# Swapping side chains on a nanobody against MepB

The target is MepB protein from the Terrabacteria group, possibly a single domain of it.

Target sequence: MKSINIIKLVFPDFEVIQYDNQNDLYEGFVFVSNSFKYRSRLAKKTPKKEGYFVTFWEKIDGINHPYNKEDTCDYFIILVIDEENKGYFKIPKKDLIEKGIVKSETQKGKMGMRVYPSWNLGLLNKEASKTQKWQLEYFYNL

Starting nanobody, numbered sequentially like the target: QVQLQESGGGLVQAGGSLRLSCAASGSSSNIDIMGWYRQAPGKQREFVAISHGGFNNYAGSVKGRFTISRDNAKNTVYLQMNSLEPEDTAVYYCNVLVGLQHYWGQGTQVTVSA

Computed backbone of the complex, before any changes:
């Protein structure tokens, strides 16, 4: 997995505790670093839309579900690797709940999301620009 | 090529404090990741602390005692080491990542006497 080697550079003490093998393309895994638990995904470039797409779902009894607020991870990591452009979003679970991505009593949750790193300049879609604005608060260049 | 200059090492009694500094120069690109590793005699180099933007991460053995900080205007990273123990005795190496490649300082000796 490409993402593990890069995550180790930022979290040298990390320990993988679980692989999320629902779709190998998104390189899902859970790791612990310094007593925090992280869920990592590798986002994918899609040819017809700006930005990158990542899935955040789990399969329970054959049915796909968004992650729930009861999930034990403290942070979600979304890594983007696009040639020389590399970086990651480190987003607290509580903030993903507020954004309606992680399911709660008041939020349905989502199966995936689009992400827009700092190098995605001049976004033409207005909703993409709004999304990028809050996402960049959690973004770290590599 | 990136050049790293460390300072602040020395001899201290257990329970004491030291502050390490490392200034980076010679880089044509941004240095987003700076950190500290250490190597005790006969052991492998081990992670101590890393700073990536506003995100700081620590090895479990130093968390709560050591604090990493940086001055981005000076391309300088610091390590404040408090409550030092004899087990902290090592050569401390400054580290930066540029293009996902590690660059290392020459090291500064820290010795903690019982």

Every structure and binding outcome here is a model's prediction rather than a measurement.

## Round 1: asparagine 57 to aspartate

Problem: What happens when the binder's Asn57, in CDR2, becomes aspartate?

Solution: Predicted affinity decreases sharply, and no reliable pose emerges. Asn57 hydrogen-bonds to the target's Asp13 and Ser33. Aspartate cannot donate those bonds and probably repels Asp13. The starting design remains the parent, the best so far.

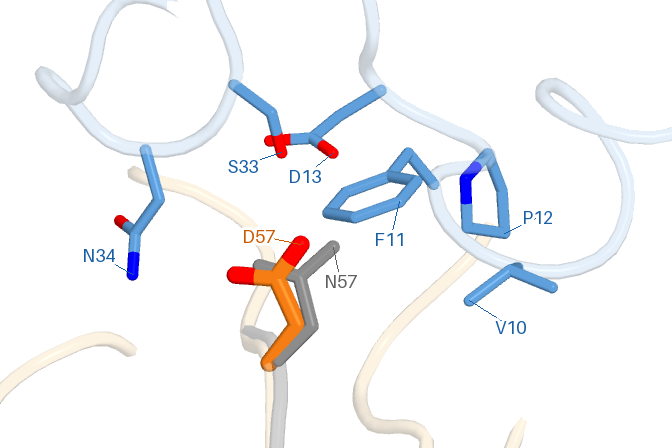
Asparagine 57 to aspartate, overlaid on the parent's pose near target Asp13 and Ser33, with the old side chain gray, the new one orange and target residues blue. Only one of the repeated predictions is pictured each time, with dashes for its possible hydrogen bonds; the description keeps to bonds found in a majority of the models.

## Round 2: histidine 52 to methionine

Problem: How does methionine fare in place of the binder's His52, in CDR2?

Solution: It ranks far worse, without a dependable pose. His52 hydrogen-bonds to the target's Tyr88 and the Asn141 backbone while resting against Tyr88, Tyr140 and Leu142. Flexible, nonpolar methionine likely reproduces neither the bonds nor the ring's fit.

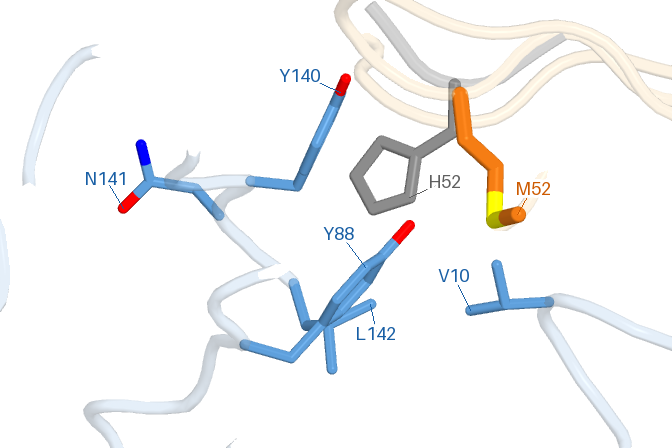
Histidine 52 to methionine, overlaid on the parent's pose by target Tyr88, Tyr140 and Asn141.

## Round 3: phenylalanine 55 to arginine

Problem: What follows if the binder's Phe55, in CDR2, becomes arginine?

Solution: The swap is expected to hurt badly, and the pose becomes uncertain. Phe55 lies against the target's Val10, Phe11, Lys90 and Tyr140. A positive charge plausibly suits neither this largely hydrophobic patch nor the neighboring lysine.

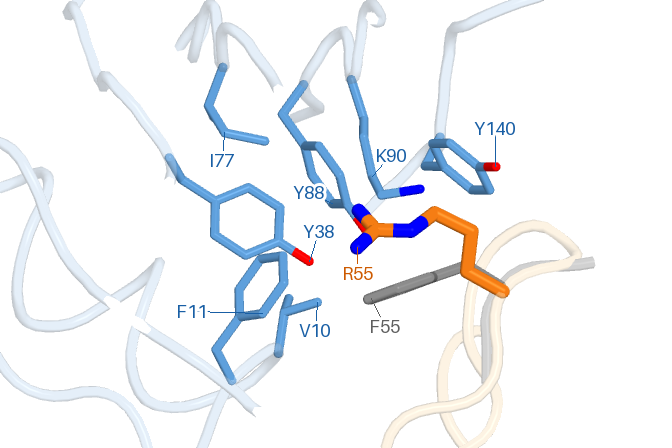
Phenylalanine 55 to arginine, overlaid on the parent's pose among target Val10, Phe11, Lys90 and Tyr140.

## Round 4: histidine 52 to tyrosine

Problem: What does tyrosine do at the binder's position 52?

Solution: Predicted affinity decreases steeply, with no trustworthy pose. Tyrosine keeps a ring, but it is longer and its polar group sits elsewhere, so it probably cannot match histidine's bonds to the target's Tyr88 and Asn141.

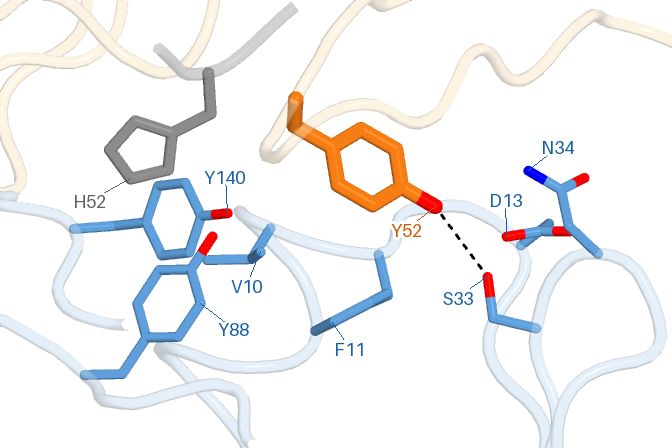
Histidine 52 to tyrosine, with target Tyr88 and Tyr140.

## Round 5: aspartate 32 to threonine, isoleucine 50 to tryptophan

Problem: How does the binder fare with Thr32 in CDR1 and Trp50 in CDR2?

Solution: The pair is expected to reduce affinity. Asp32 only grazes the target's Asn141, whereas Thr32 meets Leu142. Trp50 turns isoleucine's faint contacts into packing on the target's Val10 and Pro12, plus a hydrogen bond to the Val10 backbone.

The binder's Ile33 also gains Val10, but Phe55 loses it and His102 loses the target's Leu9. The bulky indole may displace its neighbors, though neither swap is tested alone here. Both are dropped.

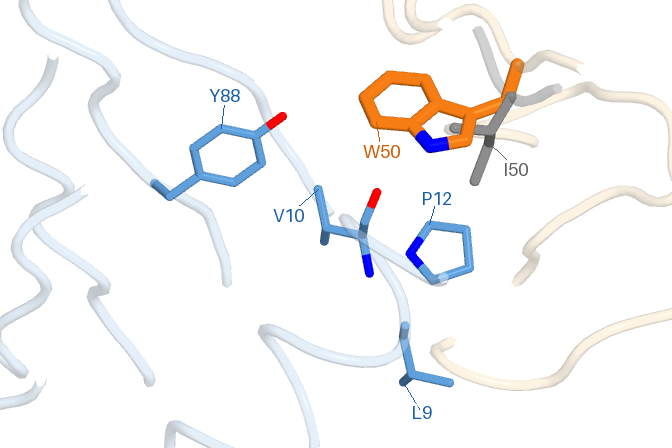
Isoleucine 50 to tryptophan, beside target Val10 and Pro12.

## Round 6: aspartate 32 to asparagine

Problem: What happens when the binder's Asp32 becomes asparagine?

Solution: Predicted affinity increases. Asn32 settles against the target's Asn141, which aspartate only brushes. A neutral amide may be easier to bring against the target than a strongly hydrated carboxylate. This variant becomes the parent.

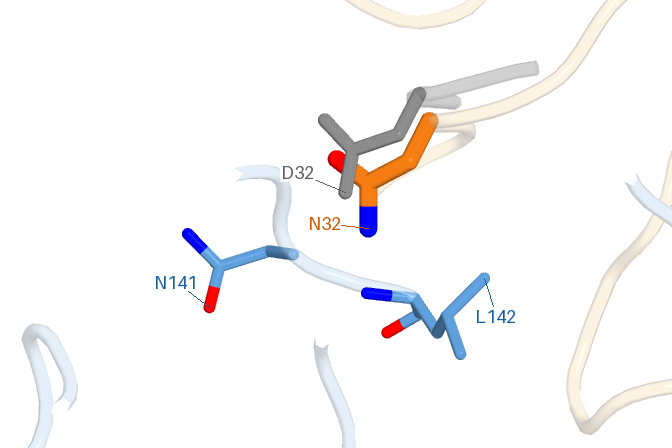
Aspartate 32 to asparagine, near target Asn141 and Leu142.

## Round 7: glycine 54 to lysine, histidine 102 to glutamine

Problem: What comes of giving the binder Lys54 in CDR2 and Gln102 in CDR3?

Solution: Together they are expected to enhance affinity. Lys54, like glycine, just skims the target's Tyr140, and Gln102 rests on Leu9 as histidine does. The contacts do not explain the gain, and neither swap can claim it alone. Both carry forward.

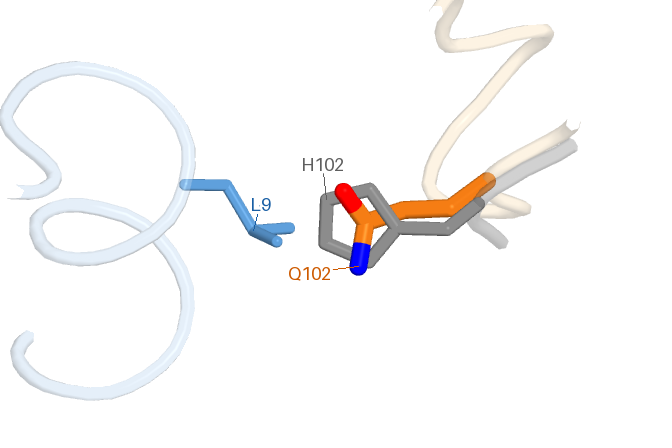
Histidine 102 to glutamine, next to target Leu9.

## Round 8: histidine 52 to glutamine

Problem: How does glutamine perform at the binder's position 52?

Solution: It ranks far worse than the parent. Gln52 keeps the hydrogen bonds to the target's Tyr88 and Asn141 backbone, and the packing on Tyr88 and Tyr140, but loses Leu142. Elsewhere, the binder's Tyr37 gains target Pro12 while Leu100 loses target Leu9. Hydrogen bonds alone seem insufficient, suggesting that histidine's compact, rigid ring matters too.

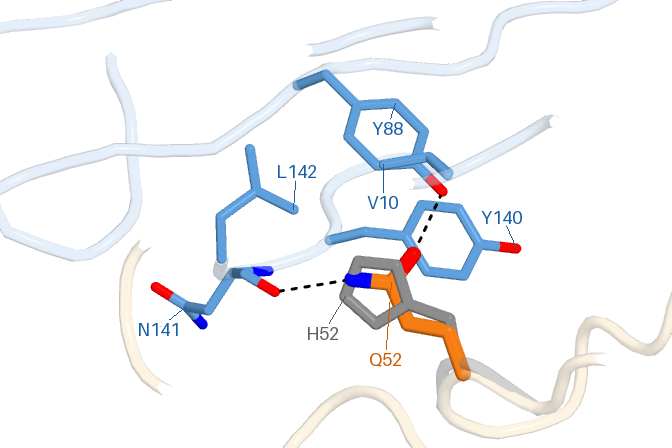
Histidine 52 to glutamine, among target Tyr88, Tyr140, Asn141 and Leu142.

## Round 9: tyrosine 58 to threonine, leucine 100 to valine

Problem: What is the effect of the binder's Thr58 in CDR2 and Val100 in CDR3?

Solution: Predicted affinity is essentially unchanged. Tyr58 brushes the target's Asp13 and Asn34, and Thr58 only Asn34. The shorter Val100 holds the target's Leu9 and Lys86 but gives up Ile6, while the binder's His52 loses target Leu142. Those contacts may be dispensable, unless the swaps offset each other. The parent stays.

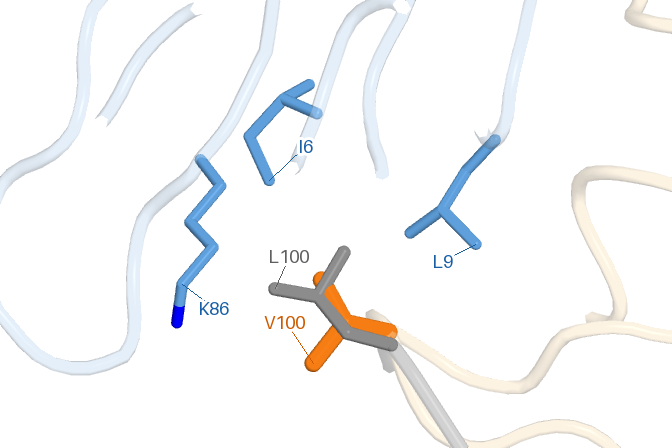
Leucine 100 to valine, facing target Ile6, Leu9 and Lys86.

## Round 10: isoleucine 33 to valine

Problem: What happens when the binder's Ile33, in CDR1, becomes valine?

Solution: The swap is expected to help. Isoleucine lightly touches the target's Val10 and Leu142, and valine only Leu142. No new contact accounts for the gain, though a slightly smaller branched residue may seat the loop better. Val33 joins the parent.

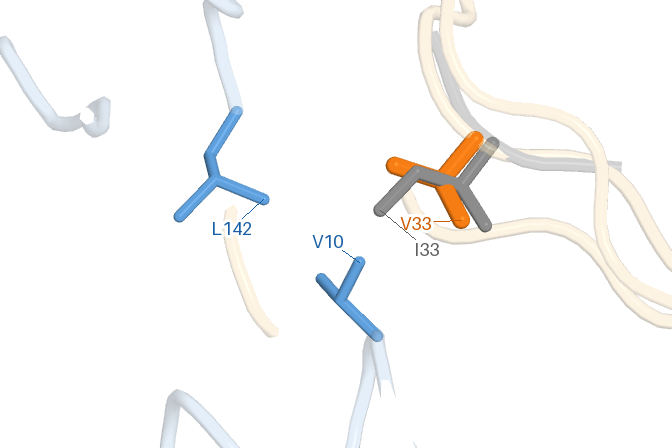
Isoleucine 33 to valine, near target Val10 and Leu142.

## Round 11: lysine 54 to leucine, asparagine 57 to lysine

Problem: How does the binder respond to Leu54 and Lys57, both in CDR2?

Solution: Predicted affinity decreases greatly. Leu54 loses the faint touch on the target's Tyr140. The parent's Asn57 hydrogen-bonds to the target's Asp13, Ser33 and now Asn34. Lys57 keeps the Ser33 and Asn34 bonds, forms a salt bridge with Asp13 and leans on Phe11.

The binder's Tyr58 adds a backbone hydrogen bond with target Asn34, but Lys63 loses Asn34 and Leu100 loses target Leu9. The long lysine may shift the binder, although Leu54 could also be responsible. A new salt bridge guarantees nothing, and both swaps are dropped.

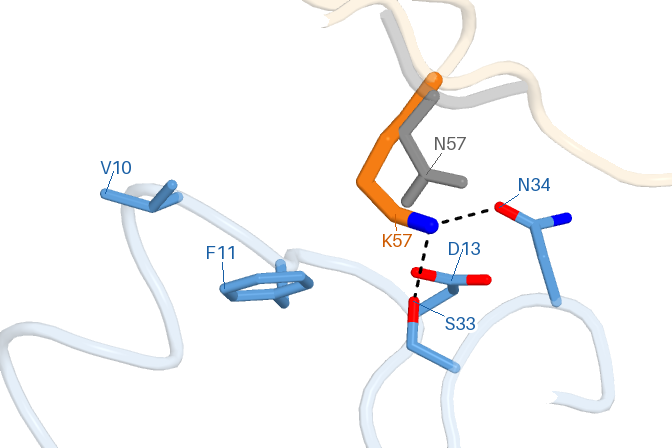
Asparagine 57 to lysine, with target Phe11, Asp13, Ser33 and Asn34.

## Round 12: phenylalanine 55 to proline

Problem: What does proline do at the binder's position 55?

Solution: It is expected to reduce affinity severely. Pro55 leaves phenylalanine's patch for the target's Phe36 and Tyr75. The binder's His52 trades packing on target Tyr88 and Tyr140 for Val10 and Phe11, and Asn32 trades packing on target Asn141 for a bond to its backbone. Losing the aromatic ring while constraining the loop apparently repositions the binder.

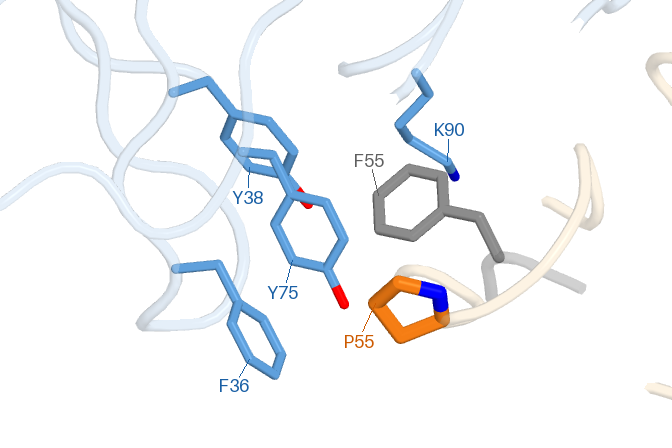
Phenylalanine 55 to proline, with the parent overlaid on the new pose near target Phe36 and Tyr75.

## Round 13: leucine 100 to phenylalanine

Problem: How does phenylalanine fare in place of the binder's Leu100?

Solution: The variant ranks worse. Phe100 keeps the target's Ile6 and Lys86 but loses Leu9, which both leucine and valine reach. A branched aliphatic side chain seems to fit this helix face better than a flat ring.

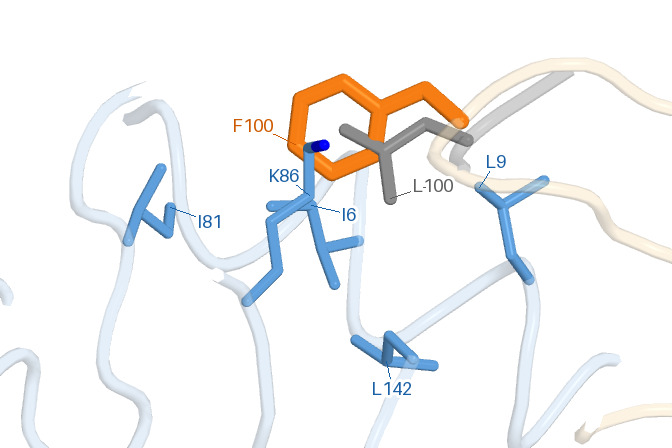
Leucine 100 to phenylalanine, beside target Ile6, Leu9 and Lys86.

## Round 14: valine 33 to alanine

Problem: What follows when the binder's Val33 becomes alanine?

Solution: This is expected to hurt considerably. Ala33 loses valine's light touch on the target's Leu142, and the binder's Asn32 slides from target Asn141 to Leu142. The position may support the loop, with valine close to the best size and alanine too small.

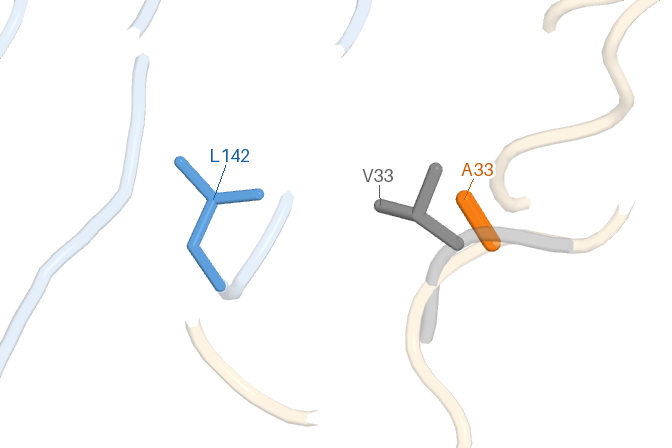
Valine 33 to alanine, near target Leu142.

## Round 15: asparagine 32 to threonine

Problem: What happens with threonine in place of the binder's Asn32?

Solution: It ranks about the same, so the parent stays. Thr32 keeps the target's Asn141 and adds Leu142, while the binder's Asn57 loses its bond to target Asn34. Either small, neutral residue seems acceptable, which points toward tryptophan as the trouble in round 5, albeit with a different parent.

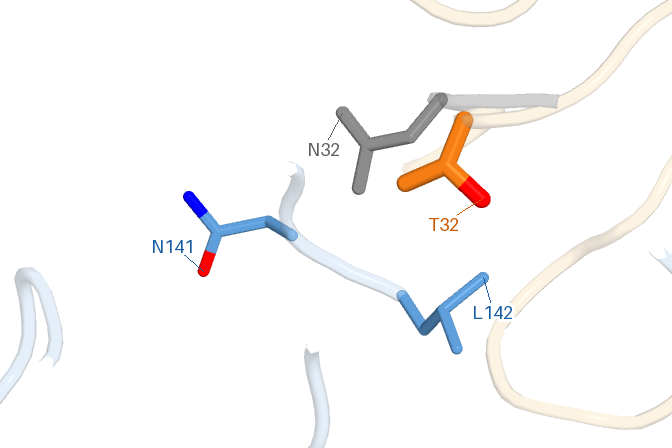
Asparagine 32 to threonine, against target Asn141 and Leu142.

## Round 16: histidine 52 to alanine

Problem: What is the effect of alanine at the binder's position 52?

Solution: Predicted affinity decreases drastically, and no convincing pose remains. A methyl group cannot hydrogen-bond to the target's Tyr88 or Asn141, and probably leaves a gap beside Tyr140 and Leu142. The parent is kept.

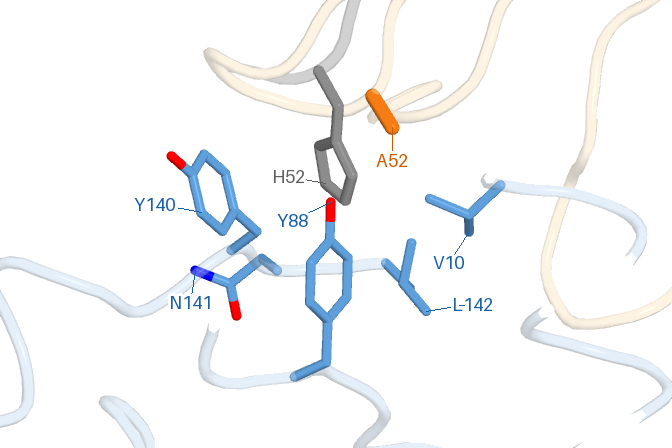
Histidine 52 to alanine, with target Tyr88, Tyr140, Asn141 and Leu142.

## The final design and what MepB asks of a binder

The best design is the parent from round 10, carrying aspartate 32 to asparagine, isoleucine 33 to valine, glycine 54 to lysine and histidine 102 to glutamine. It ranks far better than the start, and its interface is predicted with confidence.

Final sequence: QVQLQESGGGLVQAGGSLRLSCAASGSSSNINVMGWYRQAPGKQREFVAISHGKFNNYAGSVKGRFTISRDNAKNTVYLQMNSLEPEDTAVYYCNVLVGLQQYWGQGTQVTVSA

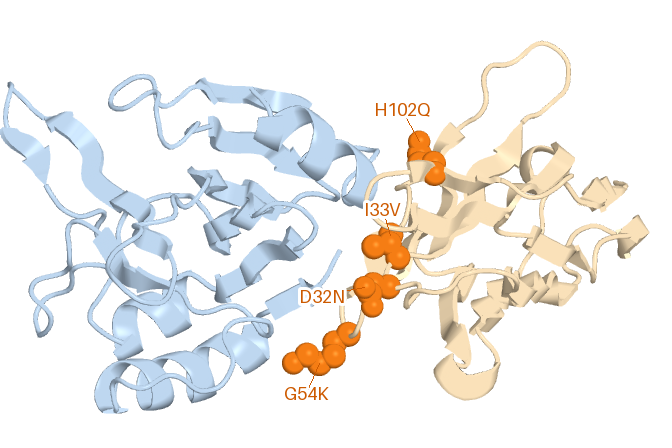
The final complex, with the target pale blue, the binder pale orange and side chains that differ from the start as orange spheres.

The predictions favor keeping the binder's CDR2 core: histidine at 52 to bond with the target's Tyr88 and Asn141 backbone, phenylalanine at 55 against target Val10, Phe11, Lys90 and Tyr140, and a neutral amide at 57 for target Asp13 and Ser33.

Around that core, they favor a small, neutral polar residue at binder position 32, valine at 33 and a branched aliphatic residue at 100 that reaches the target's Leu9. The binder's Leu97 and Gln102 also cover Leu9, while Tyr37, Phe47 and Ile50 surround target Pro12. Lys54 and Gln102 are supported only as a pair.

The predictions argue against replacing the binder's His52 or Phe55, and against aspartate at 57, alanine at 33 or phenylalanine at 100. Tryptophan at 50 and lysine at 57, each tried only alongside another swap, call for caution: both add contacts while others are lost elsewhere.